Engineer: The target is a PqqD family protein from Streptomyces: MSDSAQLPAARVPRIPLNVRLRRHRGRHLAIGYEHALELSETAVFIWQRVDGRTDVATLAEAVSAEYGIGADEAAADVLELLQELAGHQLLVWEDQDGGAPA

The starting minibinder has 93 residues: HSPREELREREYRTKVRFSFIVDDVADELDIEPSIYLRVKRAVVRAIERMFENGITDIGDIWRAAKRVIREVLEEEGLDADEFLELYERLLNQ

The predicted pose of the binder on its target:
């Protein structure tokens, strides 16, 4: 029985202006003021598509298509990465008031 | 923009600029992230203190940043002079 909340999948991530993706000795690092997180190849693919206008669901579709994995697995991977970045102050969520009808 | 909003925006831009120069210098000098993140933290906090005290002149901010960069690098056993020379060059671009 699917009882999943779809609100996380509708959230839109954004990279703060103080955060950059850099390379260091062959590693990819998302780097902010106080924290860095090493990113896998898949994480870099996701990172490069975070533009402040693309929601989690759409990012997951891109991952599923690119890597040939199931939609549920892709969504879980995307959400896990984005939550980890946010916890290190390397990503913010657009604080969207969805009161306007779509 | 209100003057308060403009000052907050100036502080943000200053922190980003100075933080990115740390990244660029550290990359050039092949300094490990664990070390230069300490440098970035110190610089950002120094800038915050300067703005809190009403000091926004770039020369004063650079002087404060230079002091804290030297402190961190020396605590890590590193020679700060090469870092600071490159930093100043990039800051003046």
């Amino acid at each position: 029985m699917s009882d999943s909340a779809q609100l996380p999948a509708a959230r839109v991530p954004r990279i703060p202006l103080n955060v950059r993706l850099r390379r260091h000795r062959g590693r990819h690092l998302a780097i902010g003021y106080e924290h860095a997180l090493e990113l896998s190849e898949t994480a870099v693919f996701i990172w490069q598509r975070v533009d402040g206008r693309t929601d989690v669901a759409t990012l997951a579709e891109a991952v599923s298509a690119e890597y040939g994995i199931g939609a549920d697995e892709a969504a879980a991977d995307v959400l896990e990465l984005l939550q980890e970045l946010a916890g290190h102050q390397l990503l913010v969520w657009e604080d969207q008031d969805g009161g306007a009808p779509a | 923009h209100s003057p308060r909003e403009e000052l907050r925006e100036r502080e943000y831009r200053t922190k980003v600029r100075f933080s990115f120069i740390v990244d660029d210098v550290a990359d050039e000098l092949d300094i490990e992230p664990s070390i230069y993140l300490r440098v970035k933290r110190a610089v950002v906090r120094a800038i915050e203190r300067m703005f809190e005290n009403g000091i926004t002149d770039i020369g004063d901010i650079w002087r404060a940043a230079k002091r804290v960069i030297r402190e961190v690098l020396e605590e890590e056993g590193l020679d700060a002079d090469e870092f600071l020379e490159l930093y100043e060059r990039l800051l003046n671009q």

Where does it sit?

Analyst: Its first two helices and their connecting loop lie against the target's strands and loops from Leu17 to Ala36, a stretch rich in arginine. All structures and binding effects here are computed, not measured, and may be mistaken. Each design is compared with the parent, the best so far.

Engineer: What does R13E do?

Analyst: Binder Arg13, in helix 1, has no lasting target contact. Predicted binding is essentially unchanged, so the parent stays. Glu13 finds no partner either, although binder Tyr12 loses its hydrogen bond to the target's Leu17 backbone.

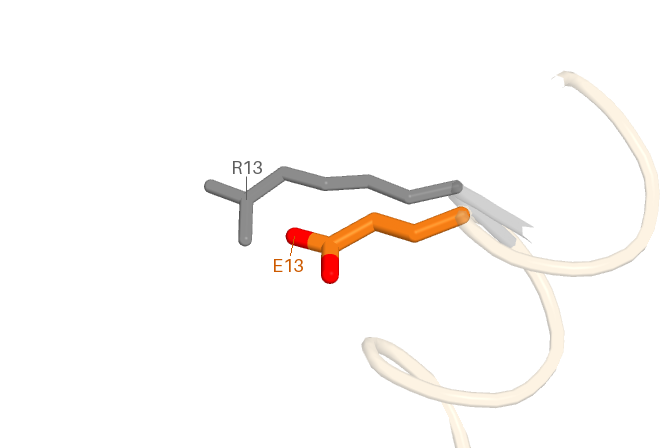
R13E, with the old side chain gray and the new orange; target residues, otherwise blue, are too distant to appear. Only one of the repeated predictions is pictured each time, with dashes for its possible hydrogen bonds; the text follows the consensus of the predictions, so the two can differ.

Engineer: And V44D, in helix 2?

Analyst: Binder Val44 rests against target Tyr33. The substitution is predicted to destabilize the complex greatly, and no reliable pose emerges. Burying a charge against an aromatic ring is probably costly.

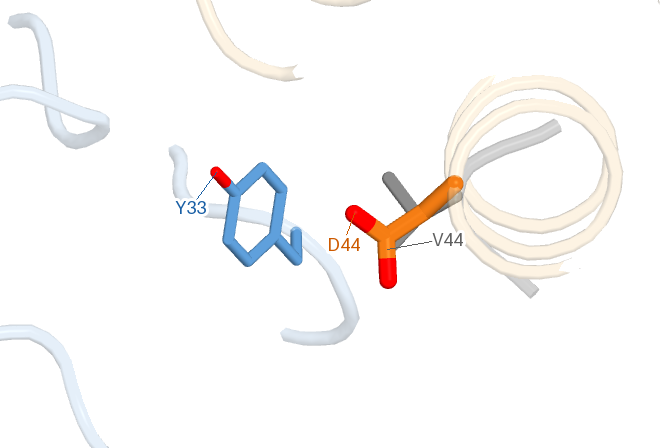
V44D beside target Tyr33.

Engineer: What about Y36I?

Analyst: Binder Tyr36, in helix 2, lies against target Ile31. By the model, this design is far less likely to bind. Ile36 only grazes target Arg22 and Ile31. Despite gains elsewhere, salt bridges from binder Asp23 to target Arg20 and binder Asp24 to target Arg22 disappear. Isoleucine may be too small for this space.

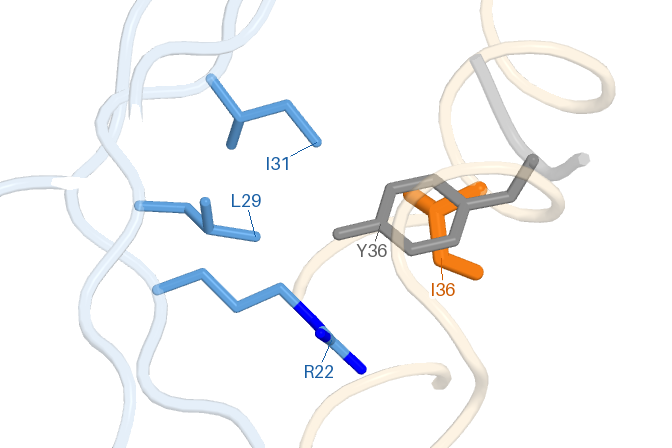
Y36I with target Arg22, Leu29 and Ile31.

Engineer: And next door, L37I?

Analyst: Binder Leu37 touches target Glu34, His35 and Ala36. Predicted stability is about the same, and leucine stays. Ile37 loses Ala36 while binder Lys40 gains contact with target Ile31, suggesting that a similarly sized hydrophobic residue suffices.

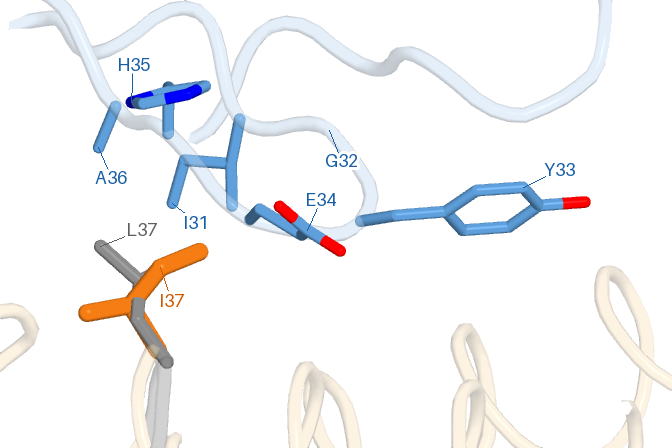
L37I beside target residues Ile31 through Ala36.

Engineer: How does D23W fare?

Analyst: Binder Asp23, in helix 1, forms a salt bridge with target Arg20 and touches Arg22. A large destabilization is predicted, with no dependable placement of the binder. Tryptophan removes the complementary charge and may crowd these arginines.

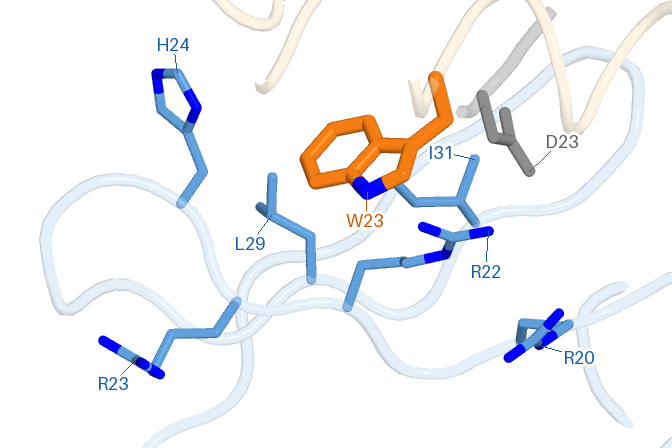
D23W with target residues including Arg20, Arg22 and Ile31.

Engineer: What happens with K40Y?

Analyst: Binder Lys40, in helix 2, hydrogen-bonds to the target's Gly32 backbone and lies along Tyr33. Binding becomes much less likely in the model, and the pose is uncertain. A rigid ring probably cannot reproduce lysine's flexible reach to that backbone.

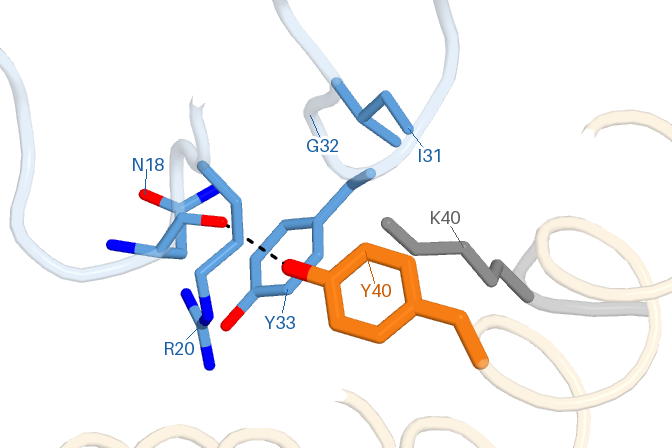
K40Y with target residues including Ile31, Gly32 and Tyr33.

Engineer: And F20Y/D27Y, both in helix 1?

Analyst: Binder Phe20 touches target Asn18 and Arg20, with a backbone hydrogen bond to the latter; binder Asp27 pairs with target Arg22. Together the substitutions are predicted to destabilize the complex. Tyr20 keeps Arg20 and hydrogen-bonds to the target's Leu17 backbone but loses Asn18, while Tyr27 touches Arg22 without a salt bridge. Either loss could be responsible.

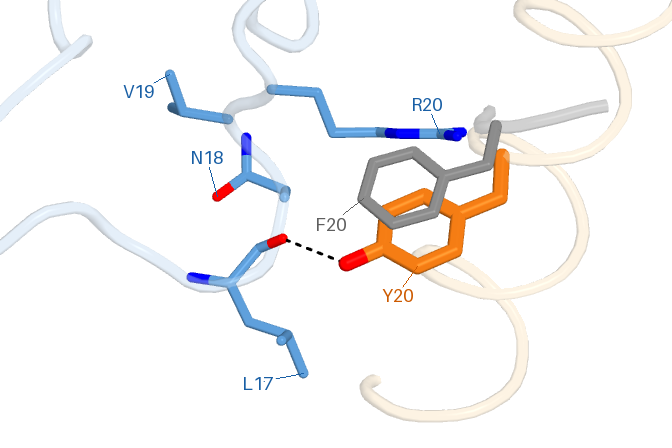
F20Y with target Leu17, Asn18, Val19 and Arg20.

Engineer: What about F20I alone?

Analyst: This removes the ring lying against target Asn18 and Arg20. The model makes binding less likely. Ile20 touches only Arg20, without the backbone hydrogen bond, and binder Asp23 loses its salt bridge. New contacts elsewhere apparently cannot replace the ring's broad coverage.

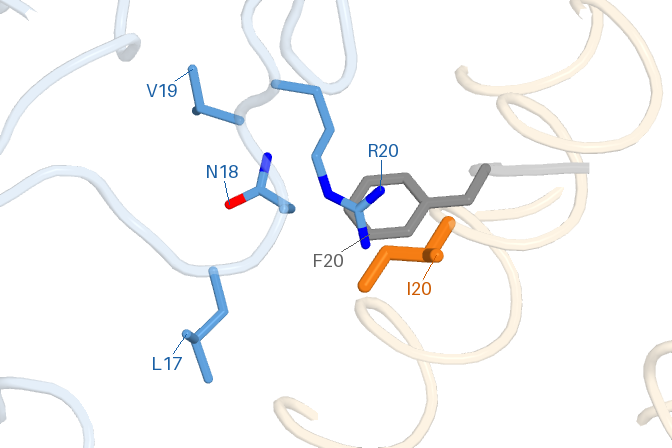
F20I beside target residues Leu17 through Arg20.

Engineer: And F20N/R45K?

Analyst: Binder Phe20 covers target Asn18 and Arg20, while binder Arg45, in helix 2, forms a salt bridge with target Glu34. The predicted complex is less stable. Asn20 hydrogen-bonds to target Arg20 and the Leu17 backbone but loses Asn18, and Lys45 has no steady partner. Lost packing, lost charge pairing or both may explain it.

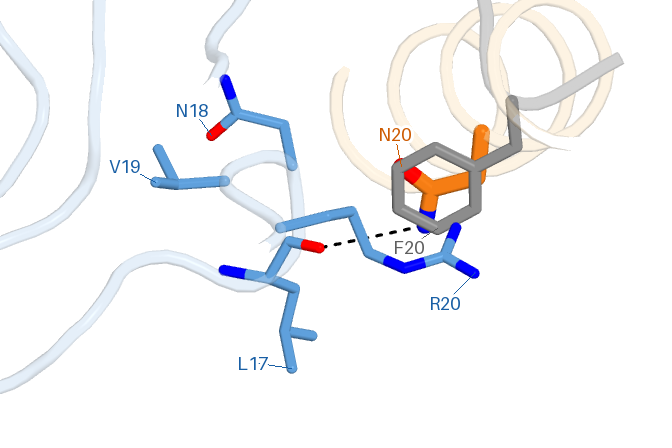
F20N with target Leu17, Asn18, Val19 and Arg20.

Engineer: What comes of D27K/K40Y?

Analyst: Binder Asp27 pairs with target Arg22, and binder Lys40 meets target Gly32 and Tyr33. This design is far less likely to bind, by the model, and has no trustworthy pose. Lys27 may repel Arg22, but K40Y alone already gives a large predicted loss.

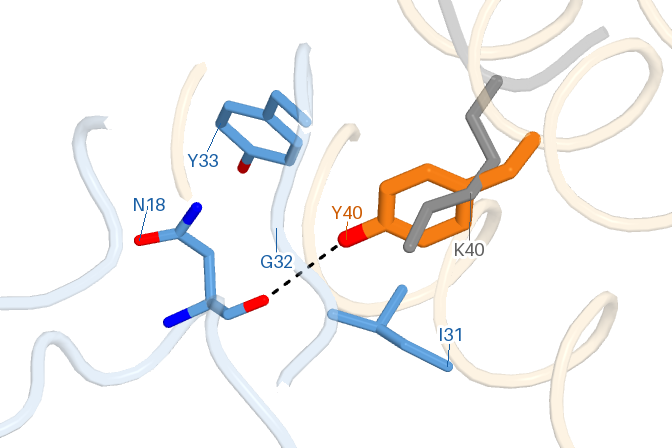
K40Y with target Asn18, Ile31, Gly32 and Tyr33.

Engineer: How about K15Y?

Analyst: Binder Lys15, in helix 1, just brushes target Tyr33. Tyrosine here is predicted to destabilize the complex severely, leaving the binder's placement unresolved. That faint original contact does not explain so large an effect.

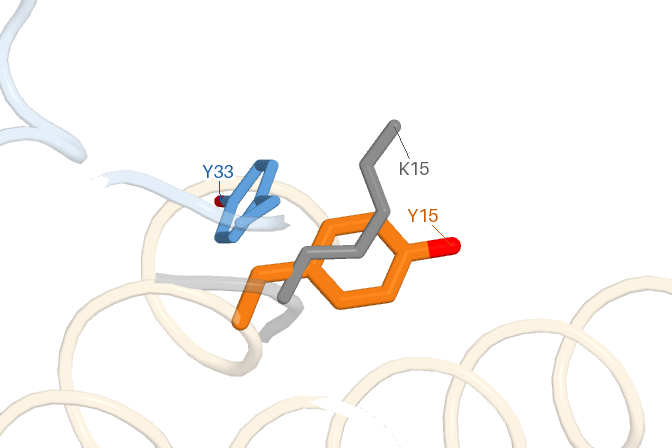
K15Y near target Tyr33.

Engineer: And K15R?

Analyst: This keeps the positive charge at the same glancing contact with target Tyr33. Modelled binding is less likely, though the drop is smaller than with tyrosine. Binder Arg15 still skims Tyr33, so the contacts leave the preference for lysine unexplained.

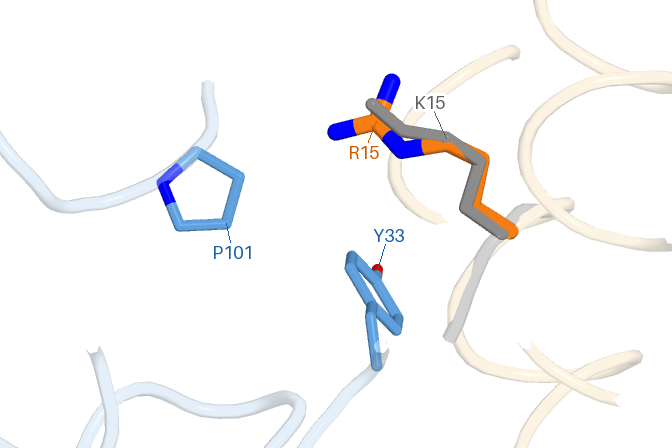
K15R with target Tyr33 and Pro101.

Engineer: What does D23Y/D30L do?

Analyst: Binder Asp23 engages target Arg20 and Arg22; Asp30, in the binder's loop, forms a salt bridge with target Arg25. Predicted stability falls sharply, and no credible pose remains. Removing acids that face arginines is a plausible cause, though Asp30's share is not isolated.

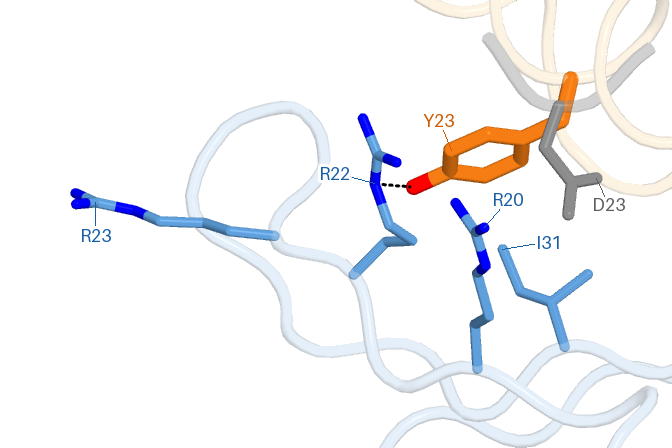
D23Y with target Arg20, Arg22, Arg23 and Ile31.

Engineer: And F20I/E32A?

Analyst: Binder Phe20 lies on target Asn18 and Arg20, and Glu32, in the binder's loop, pairs with target Arg25 and Arg27. The model rates this design less likely to bind. Ile20 retains only Arg20, Ala32 scarcely reaches target His24, and binder Tyr12 lets go of target Leu17. Since F20I alone is unfavorable, the effect of E32A is unclear.

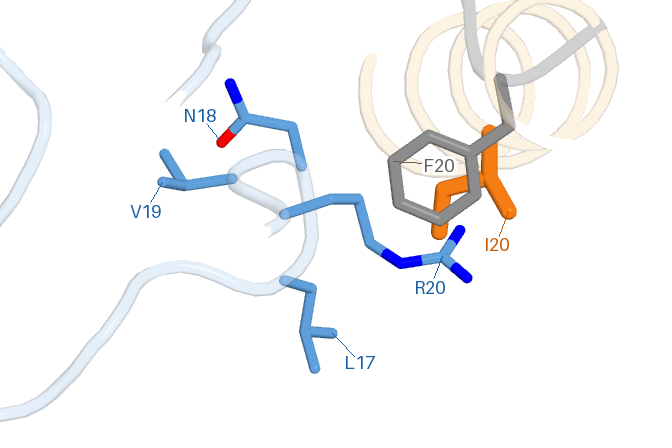
F20I with target Leu17, Asn18, Val19 and Arg20.

Engineer: What about D23E?

Analyst: In the parent, still the starting sequence, Asp23 pairs with target Arg20 and rests against Arg22. The substitution is predicted to stabilize the complex, and this design becomes the parent. Glu23 keeps those contacts and adds a salt bridge to Arg22. Its extra methylene probably brings the charge within reach of both arginines.

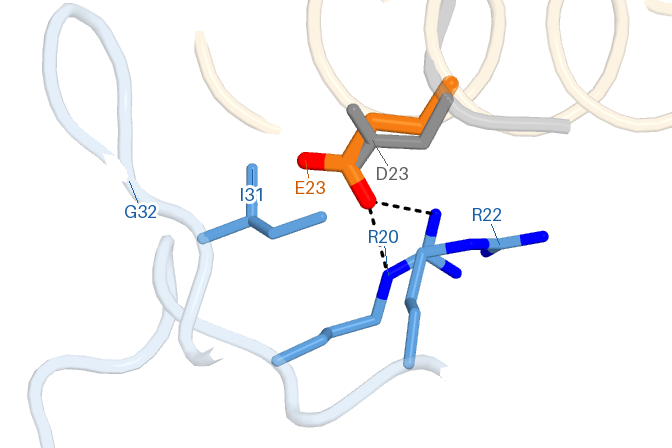
D23E with target Arg20, Arg22, Ile31 and Gly32.

Engineer: And P33I/Y36W, in helix 2?

Analyst: Binder Pro33 touches target His24 and Leu29, and binder Tyr36 touches target Ile31. By the model, this design is more likely to bind than the D23E parent, so both substitutions are kept. Ile33 holds Leu29, while Trp36 spans His24 and Ile31. Binder Asp27 gains a hydrogen bond to His24 as binder Glu32 loses one, and binder Asp30 adds a backbone hydrogen bond to target Arg25. The larger ring may fill the space better, but neither substitution can be credited alone.

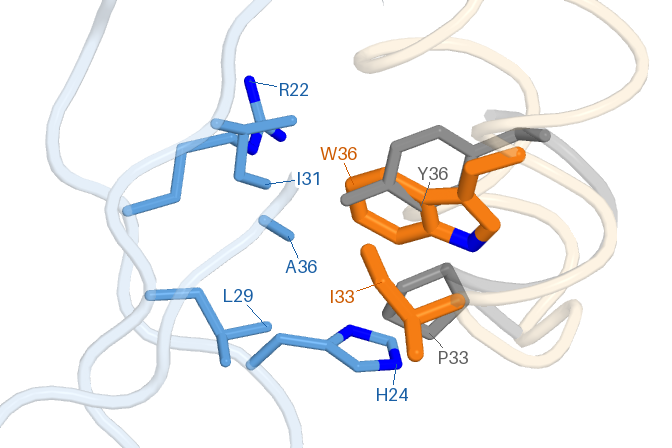
P33I/Y36W with target Arg22, His24, Leu29, Ile31 and Ala36.

Engineer: Which design is best overall?

Analyst: D23E/P33I/Y36W, which has a confidently modelled interface and is predicted to bind better than the start: HSPREELREREYRTKVRFSFIVEDVADELDIEISIWLRVKRAVVRAIERMFENGITDIGDIWRAAKRVIREVLEEEGLDADEFLELYERLLNQ

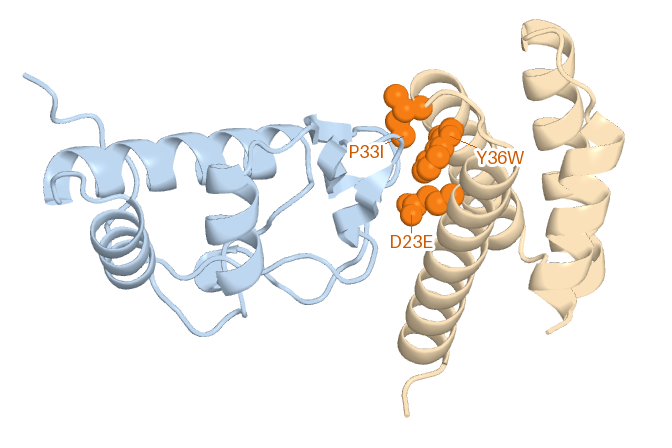
The final complex, with the target pale blue, the binder pale orange and the D23E/P33I/Y36W side chains as orange spheres.

Engineer: So what does this target want from a binder?

Analyst: The predictions favor acids facing its arginines: binder Glu23, Asp24 and Asp27 around target Arg20 and Arg22, and binder Asp30 at target Arg25. The evidence is clearest at position 23, where glutamate is preferred to aspartate.

They also favor close packing around those charges: binder Phe20 on target Asn18 and Arg20, binder Ile33 and Trp36 together over target His24, Leu29 and Ile31, leucine or isoleucine at binder position 37, and binder Val44 on target Tyr33. Lysine is preferred at binder position 40, where it reaches the target backbone, and at 15, for unclear reasons.

The predictions argue against aromatic replacements at binder positions 15, 23 and 40, swapping the rings at 20 or 36 for isoleucine, and placing an acid at 44.